User: The target is an HPt domain-containing protein from Alphaproteobacteria.

Target sequence: MIDWERVAELRSEIGADGFAEVVELFLDEVEAVVMAMGQKPGKLEDEMHFLKGSALNLGFRDFGAQCQKGEKLAAAGQASEVNLAEILNCYGASKEQFMTRLEEFTTAA

Starting binder: MLKLITLQMKFVGFLILIIRLIISQPKKLKEYLKEFKKVSKEFLEDIELILYEDDEVSEKDVEMVLGMTKRIFKKLLERNKEKLEKAIEEAKKQ

In silico complex, binder last:
Amino acid sequence: MIDWERVAELRSEIGADGFAEVVELFLDEVEAVVMAMGQKPGKLEDEMHFLKGSALNLGFRDFGAQCQKGEKLAAAGQASEVNLAEILNCYGASKEQFMTRLEEFTTAA
Amino acid sequence: MLKLITLQMKFVGFLILIIRLIISQPKKLKEYLKEFKKVSKEFLEDIELILYEDDEVSEKDVEMVLGMTKRIFKKLLERNKEKLEKAIEEAKKQ
Repeated sequence: MIDWERVAELRSEIGADGFAEVVELFLDEVEAVVMAMGQKPGKLEDEMHFLKGSALNLGFRDFGAQCQKGEKLAAAGQASEVNLAEILNCYGASKEQFMTRLEEFTTAA
Repeated sequence: MLKLITLQMKFVGFLILIIRLIISQPKKLKEYLKEFKKVSKEFLEDIELILYEDDEVSEKDVEMVLGMTKRIFKKLLERNKEKLEKAIEEAKKQ
């Protein structure tokens, strides 16, 4: 579900002291998009594209794959076929796993 | 899109750092503001390069990322408002 090698790489680039705050601020923005996705006509492809890139950068591997699938459907004119509930559930599960281990990851360094 | 978001997250990390430096060493405020302007310019130039080089990055993506970055920066300023105001006042006494 989470690519922890990517998470470690990101922490190294940002700096251990600031990492938790960067992640918090970034997830606040990502979550705002997740909670609002599919509500604006014609925006779903852009929303999926943004969420895919955000997910892969944070190491949210499974959530990123779901967003890529949604992006492809929306780009093909099949936005109504995007399973928004499944994407939302994947985000929630990914965030829970990530936050559970984040304290271990940041203190073990 | 990966390059764009990576660049954004590194810039946000820089914003957190520069704010902390201003608060802890307000007498160097001019030096930190110069660095902030330099890094902000580099960030915008790098975004422009990504927009032209990466077929998966559109102007809409850039607008979304810049809007997100601005909101994050505003949140950082709000979180540190009192400490920043104090640091700016101390810097002006020079």

Every structure and outcome here is predicted by a model, with nothing measured.

What does the binder mutation D61E do?

Advisor: D61 hydrogen-bonds to target H49. With glutamate there, predicted affinity is about the same, so the starting design remains the template, the best design so far. E61 keeps the bond and also rests against H49, suggesting that either length of acid fits.

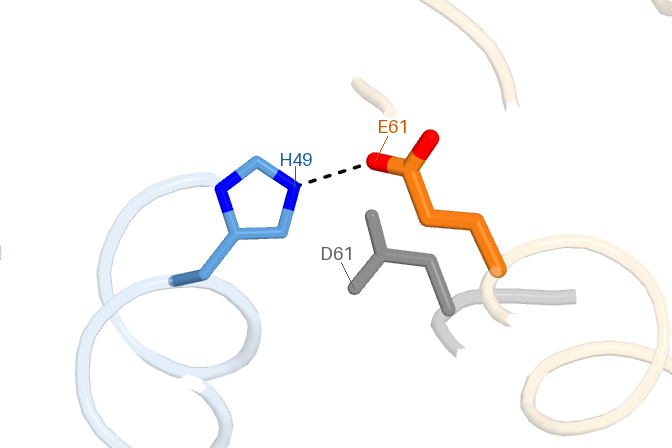
D61E beside target H49, with the old side chain gray, the new one orange and target residues blue. The close-ups each come from a single predicted structure, whose polar contacts are dashed; the text goes by what most predictions agree on, which may be fewer bonds.

User: What about R79H?

Advisor: R79 forms salt bridges with target E21 and E24. The mutant comes out level in the prediction, and the template stays. H79 has no lasting contact, so those bridges may add little, as is common for charge pairs exposed to water.

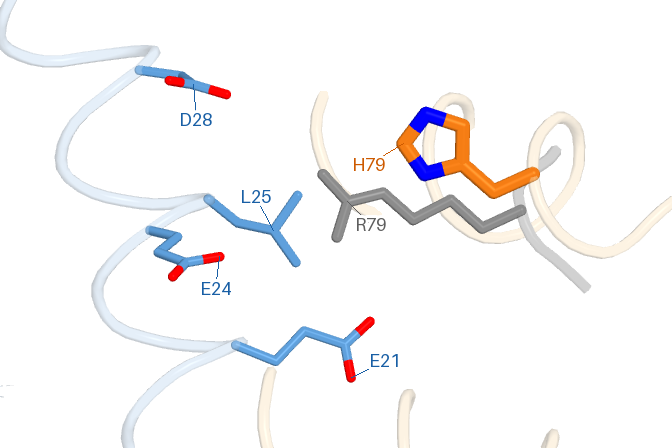
R79H with target E21, E24, L25 and D28.

User: And M9T with R79Y?

Advisor: M9 nestles against target L10, V22 and F26, while R79 makes its salt bridges. The predicted effect is negative, and both mutations are dropped. T9 touches target I14 instead, Y79 has no steady partner, and binder L2 loses its backbone bond to target N57. Since R79H is tolerated, losing methionine's hydrophobic reach is the likelier cause, though it is not tested alone.

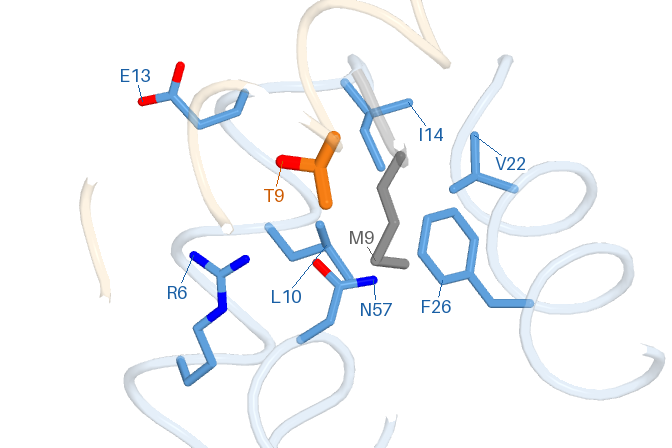
M9T among target L10, I14, V22 and F26.

User: How do M1A, K10H and I72Y fare together?

Advisor: M1 lies against target H49 and F50, K10 grazes target E13, and I72 sits on target L25 and E29. The modelled interaction gets weaker, leaving the template unchanged. H10 hydrogen-bonds to E13 and Y72 also reaches target F26, but A1 loses contact and binder L2 loses its backbone bond. The missing methionine packing may outweigh the gains, but the mutations cannot be separated.

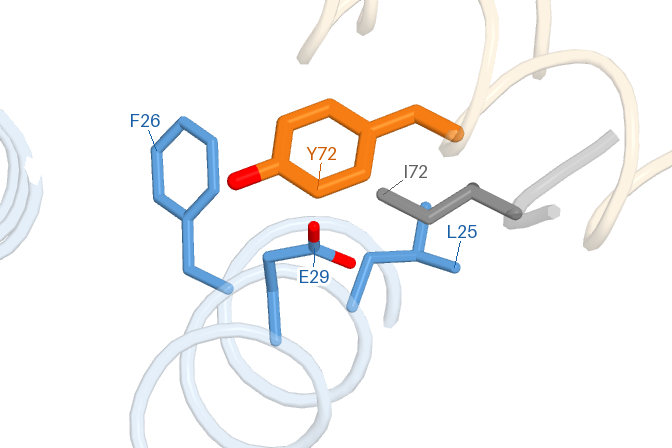
I72Y with target L25, F26 and E29.

User: What happens with L2E and Q8R?

Advisor: L2 makes a backbone hydrogen bond to target N57, and Q8 only brushes target F26. Predicted affinity is lower, so neither is kept. E2 retains the bond and R8 leans on F26. Placing charges near hydrophobic target residues such as L56 and F26 could be the cost.

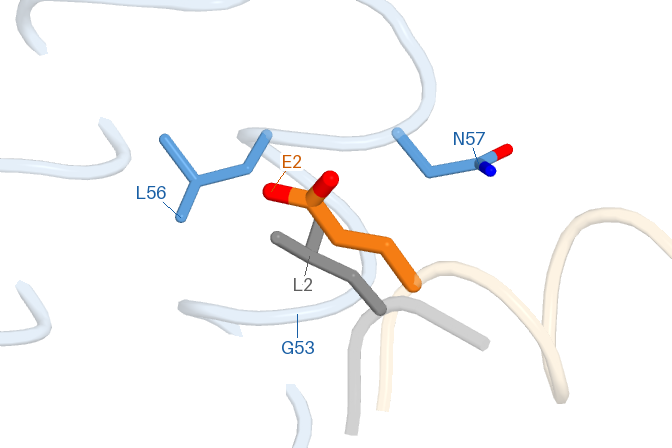
L2E near target G53, L56 and N57.

User: And L2F with E56D?

Advisor: L2 and E56 make backbone hydrogen bonds to target N57 and H49, respectively. This mutant comes out ahead in the prediction and becomes the template. Both bonds survive, F2 now presses against target R6, L56 and N57, and binder Q8 settles on target F26. The ring's broader packing is a plausible reason, although D56 may contribute.

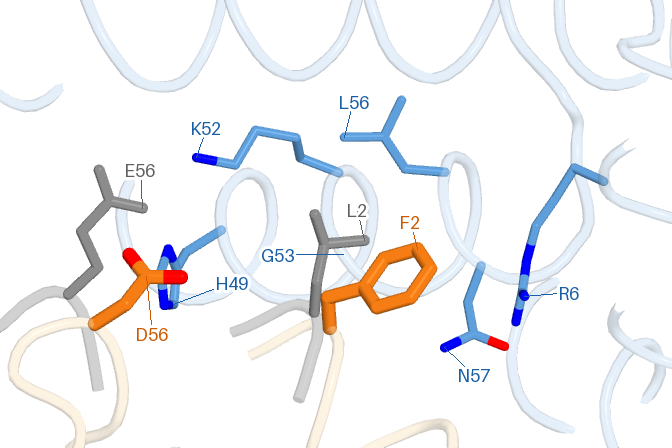
L2F and E56D with target R6, H49, L56 and N57.

User: What do R20D and D56S do?

Advisor: R20 bonds to the backbone of target D17 and pairs with target E21, while D56 has its backbone bond to target H49. The predicted effect is negative, so the template stands. D20 holds no contact, S56 scarcely reaches H49, and binder M1 slips off H49. An acid facing D17 and E21 is probably unfavorable, and the looser hold on H49 may also matter.

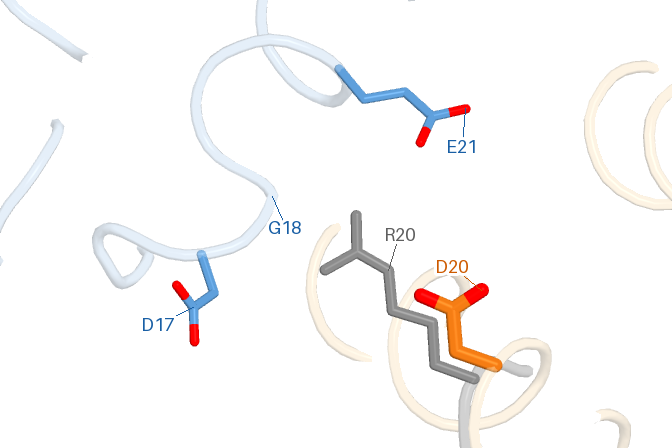
R20D with target D17, G18 and E21.

User: What about M64R alone?

Advisor: M64 rests on target F50. Predicted affinity hardly changes, and the mutation is not adopted. R64 also rests on F50, its long side chain presumably standing in for methionine's, while binder R20 loses its bond to target D17.

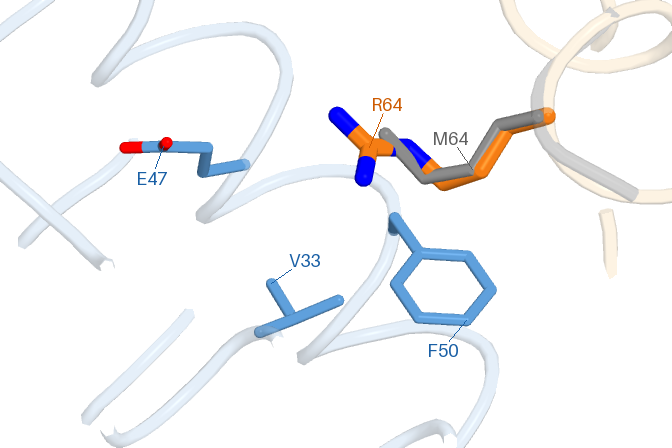
M64R with target V33, E47 and F50.

User: And K10I?

Advisor: In this template, K10 lies against target E13. The modelled interaction gets stronger, and K10I is carried forward. I10 touches the same residue, so its own contacts do not explain the gain. Binder I5 picks up target G53 and binder M9 picks up target N57, while binder Q8 leaves target F26, hinting that the helix seats itself differently.

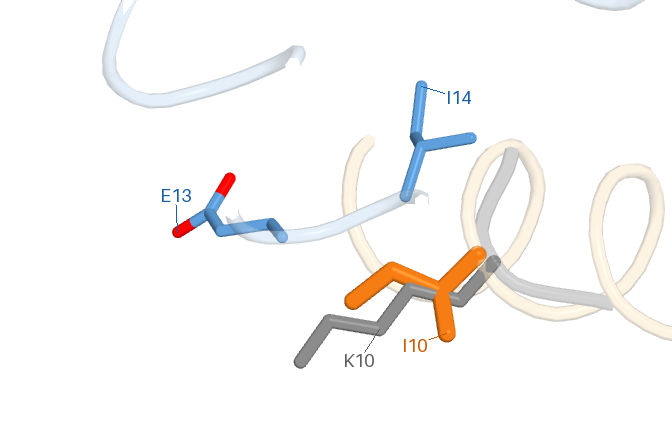
K10I beside target E13 and I14.

User: How does the mutant with Q8I, K60Q and M68H compare?

Advisor: Q8 skims target F26, K60 forms a salt bridge with target D46, and M68 contacts target F26, E29 and F50. The predicted effect is neutral, and the template stays. I8 has no steady contact and Q60 loses the bridge, while H68 gives up F26 but adds a hydrogen bond to E29. Binder V65 and I72 gain packing on F50 and F26, respectively, so gains may offset losses.

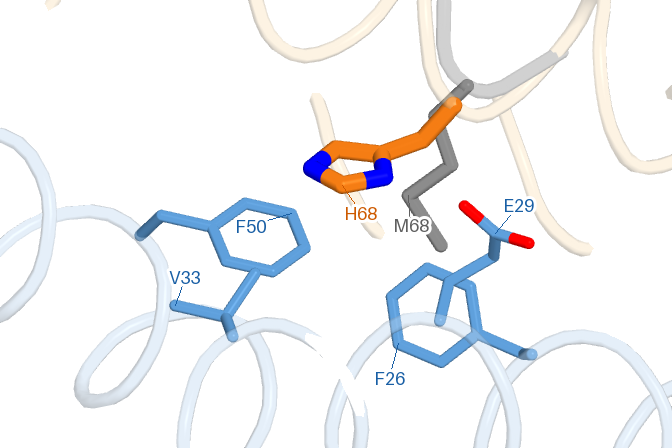
M68H among target F26, E29, V33 and F50.

User: What about M64D, R71I and K75A?

Advisor: M64 covers target F50, R71 and K75 both form salt bridges with target E29, and K75 also lies along target L25. The mutant comes out far behind in the prediction and is discarded. D64 leaves F50, I71 touches E29 without a charge to offer, and A75 hardly reaches L25. Lost packing and a more negative binder facing an acidic surface probably both hurt.

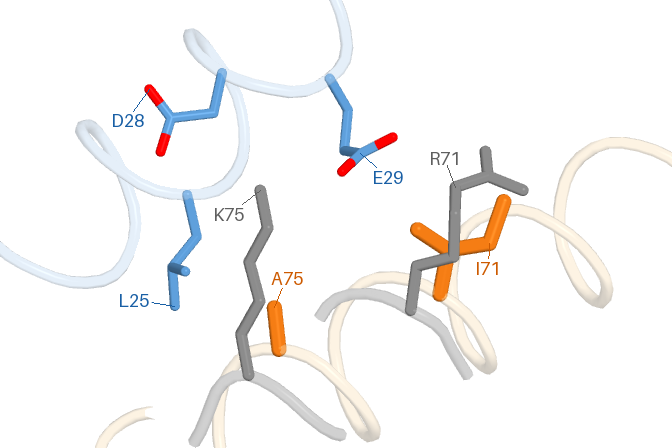
K75A and R71I with target L25, D28 and E29.

User: And I16P, R20M and D61A?

Advisor: I16 sits against target E21 and V22, R20 engages target D17 and E21, and D61 bonds to target H49. Predicted affinity is much lower, so none is kept. P16 retains only V22, M20 and A61 lose their contacts, and binder M9 comes away from target V22 and N57. Proline may distort the first helix, compounding the loss of polar contacts.

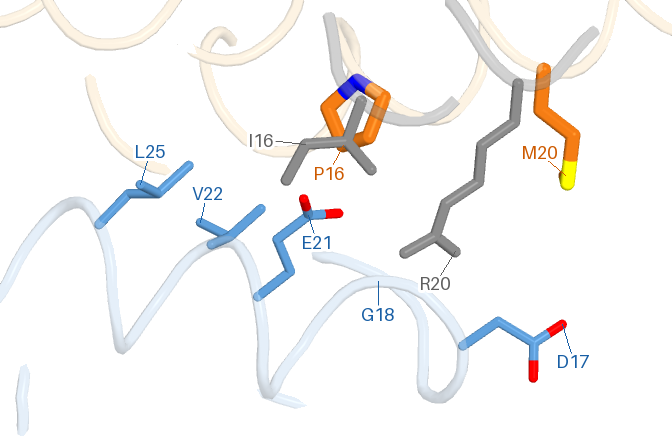
I16P and R20M with target D17, G18, E21 and V22.

User: What comes of M1R with L76H?

Advisor: M1 contacts target H49 and F50, and L76 contacts target L25. The modelled interaction gets far weaker, and the template is retained. R1 ends up near the like charge of target K52, H76 only grazes target E21 and L25, and binder I5 loses target F50 and S54. Repulsion and poorer hydrophobic packing seem to outweigh the contacts gained elsewhere.

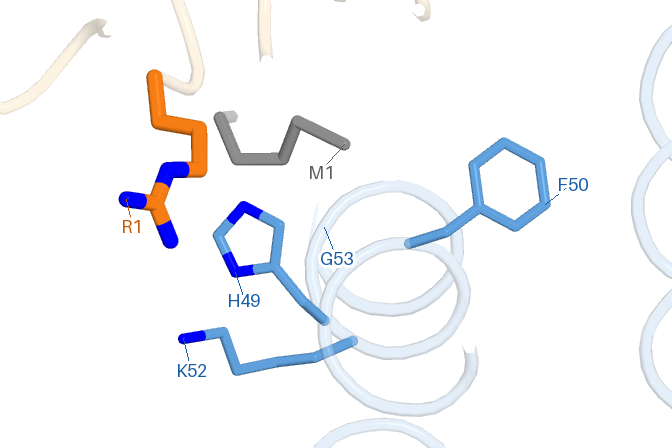
M1R with target H49, F50 and K52.

User: How about T6R, M64R and I72H?

Advisor: T6 hydrogen-bonds to target N57, M64 covers target F50, and I72 touches target L25 and E29. The predicted effect is positive, and all three enter the template. Binder R6 keeps the backbone bond to N57 and adds a salt bridge with target E13, R64 stays on F50, and H72 keeps its packing while bonding to L25's backbone. Binder R20 loses its bridge to target E21. Since M64R alone is neutral, the new polar contacts at 6 and 72 are the likelier causes, though neither is isolated.

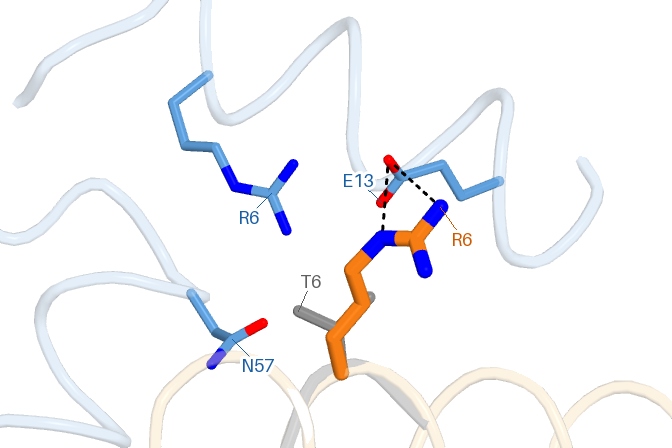
Binder T6R with target R6, E13 and N57.

User: What does R79K do?

Advisor: R79 still pairs with target E21 and E24. The prediction is essentially a tie, so arginine stays. K79 pairs only with E21, and binder R20 regains its own bridge there. As with R79H, the exact pairing seems to matter little.

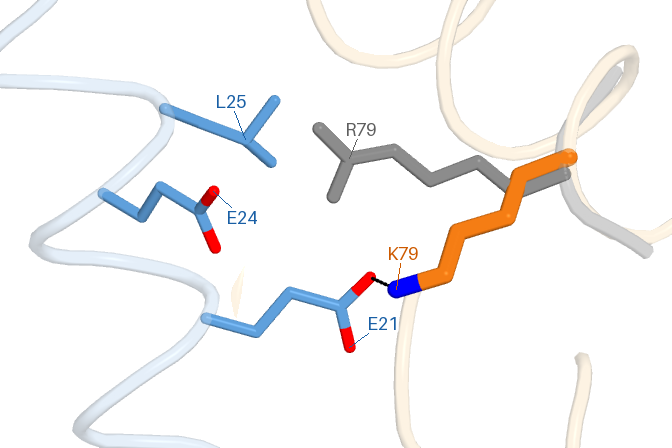
R79K with target E21, E24 and L25.

User: And S40T?

Advisor: S40, in the binder's second helix, has no steady contact with the target. Predicted affinity is about the same, and the template is unchanged. T40 makes no contact either, which fits a conservative change away from the interface.

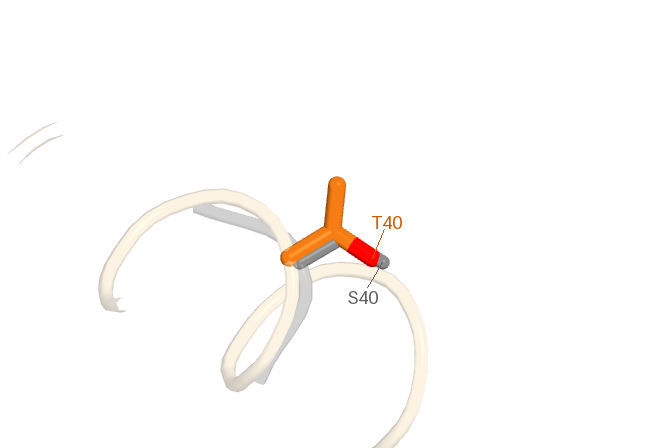
S40T, with no target residue close enough to draw.

User: What about G13L with R64F?

Advisor: G13 lightly touches target I14 and V22, and R64 lies on target F50. This mutant comes out behind in the prediction and is not kept. L13 packs against target I14, G18 and V22, and F64 stays on F50. However, binder R6 and I10 lose their packing on target E13, and binder R6 loses its backbone bond to target N57. Leucine's bulk may displace the first helix, although F64 could share the blame.

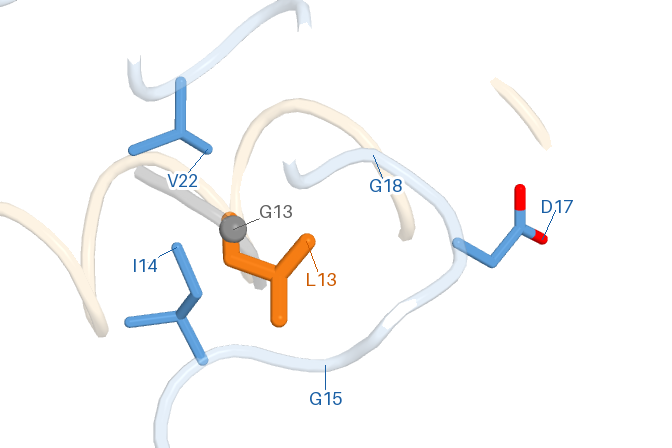
G13L with target I14, G18 and V22.

User: Which design is best overall?

Advisor: It is the template carrying L2F, T6R, K10I, E56D, M64R and I72H. It comes out far ahead of the start in the prediction, and its interface is modelled with confidence.

Final binder: MFKLIRLQMIFVGFLILIIRLIISQPKKLKEYLKEFKKVSKEFLEDIELILYEDDDVSEKDVERVLGMTKRHFKKLLERNKEKLEKAIEEAKKQ

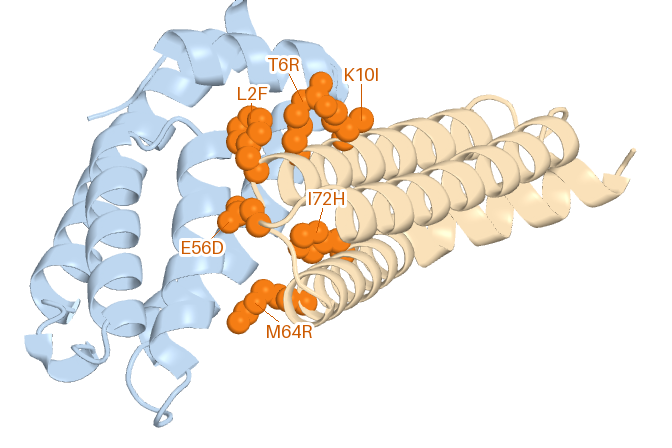
The final complex, with the target pale blue, the binder pale orange and side chains that differ from the start as orange spheres.

User: What does this target want from a binder?

Advisor: The predictions favor a hydrophobic face along the binder's N-terminus and first helix. M1 covers target H49 and F50, an aromatic ring at 2 meets target R6, L56 and N57, and binder I5, M9, V12 and I16 line the surface around target F26 and V22. Isoleucine is preferred to lysine at binder position 10. On the third helix, a long methionine or arginine at 64 suits target F50, and L76 covers target L25.

Around that core, they favor complementary polar groups: arginine at 6 for target E13, positive charges at 71 and 75 near target E29, histidine at 72 for the backbone of target L25, and hydrogen bonds from 56 and 61 to target H49. Binder positions 40 and 79 look tolerant.

They argue against short side chains at 1 or 9, arginine at 1, acids at 2, 20 or 64, bulk at 13, proline at 16 and histidine at 76. Most of these preferences come from combined mutations, so each position's share remains an inference.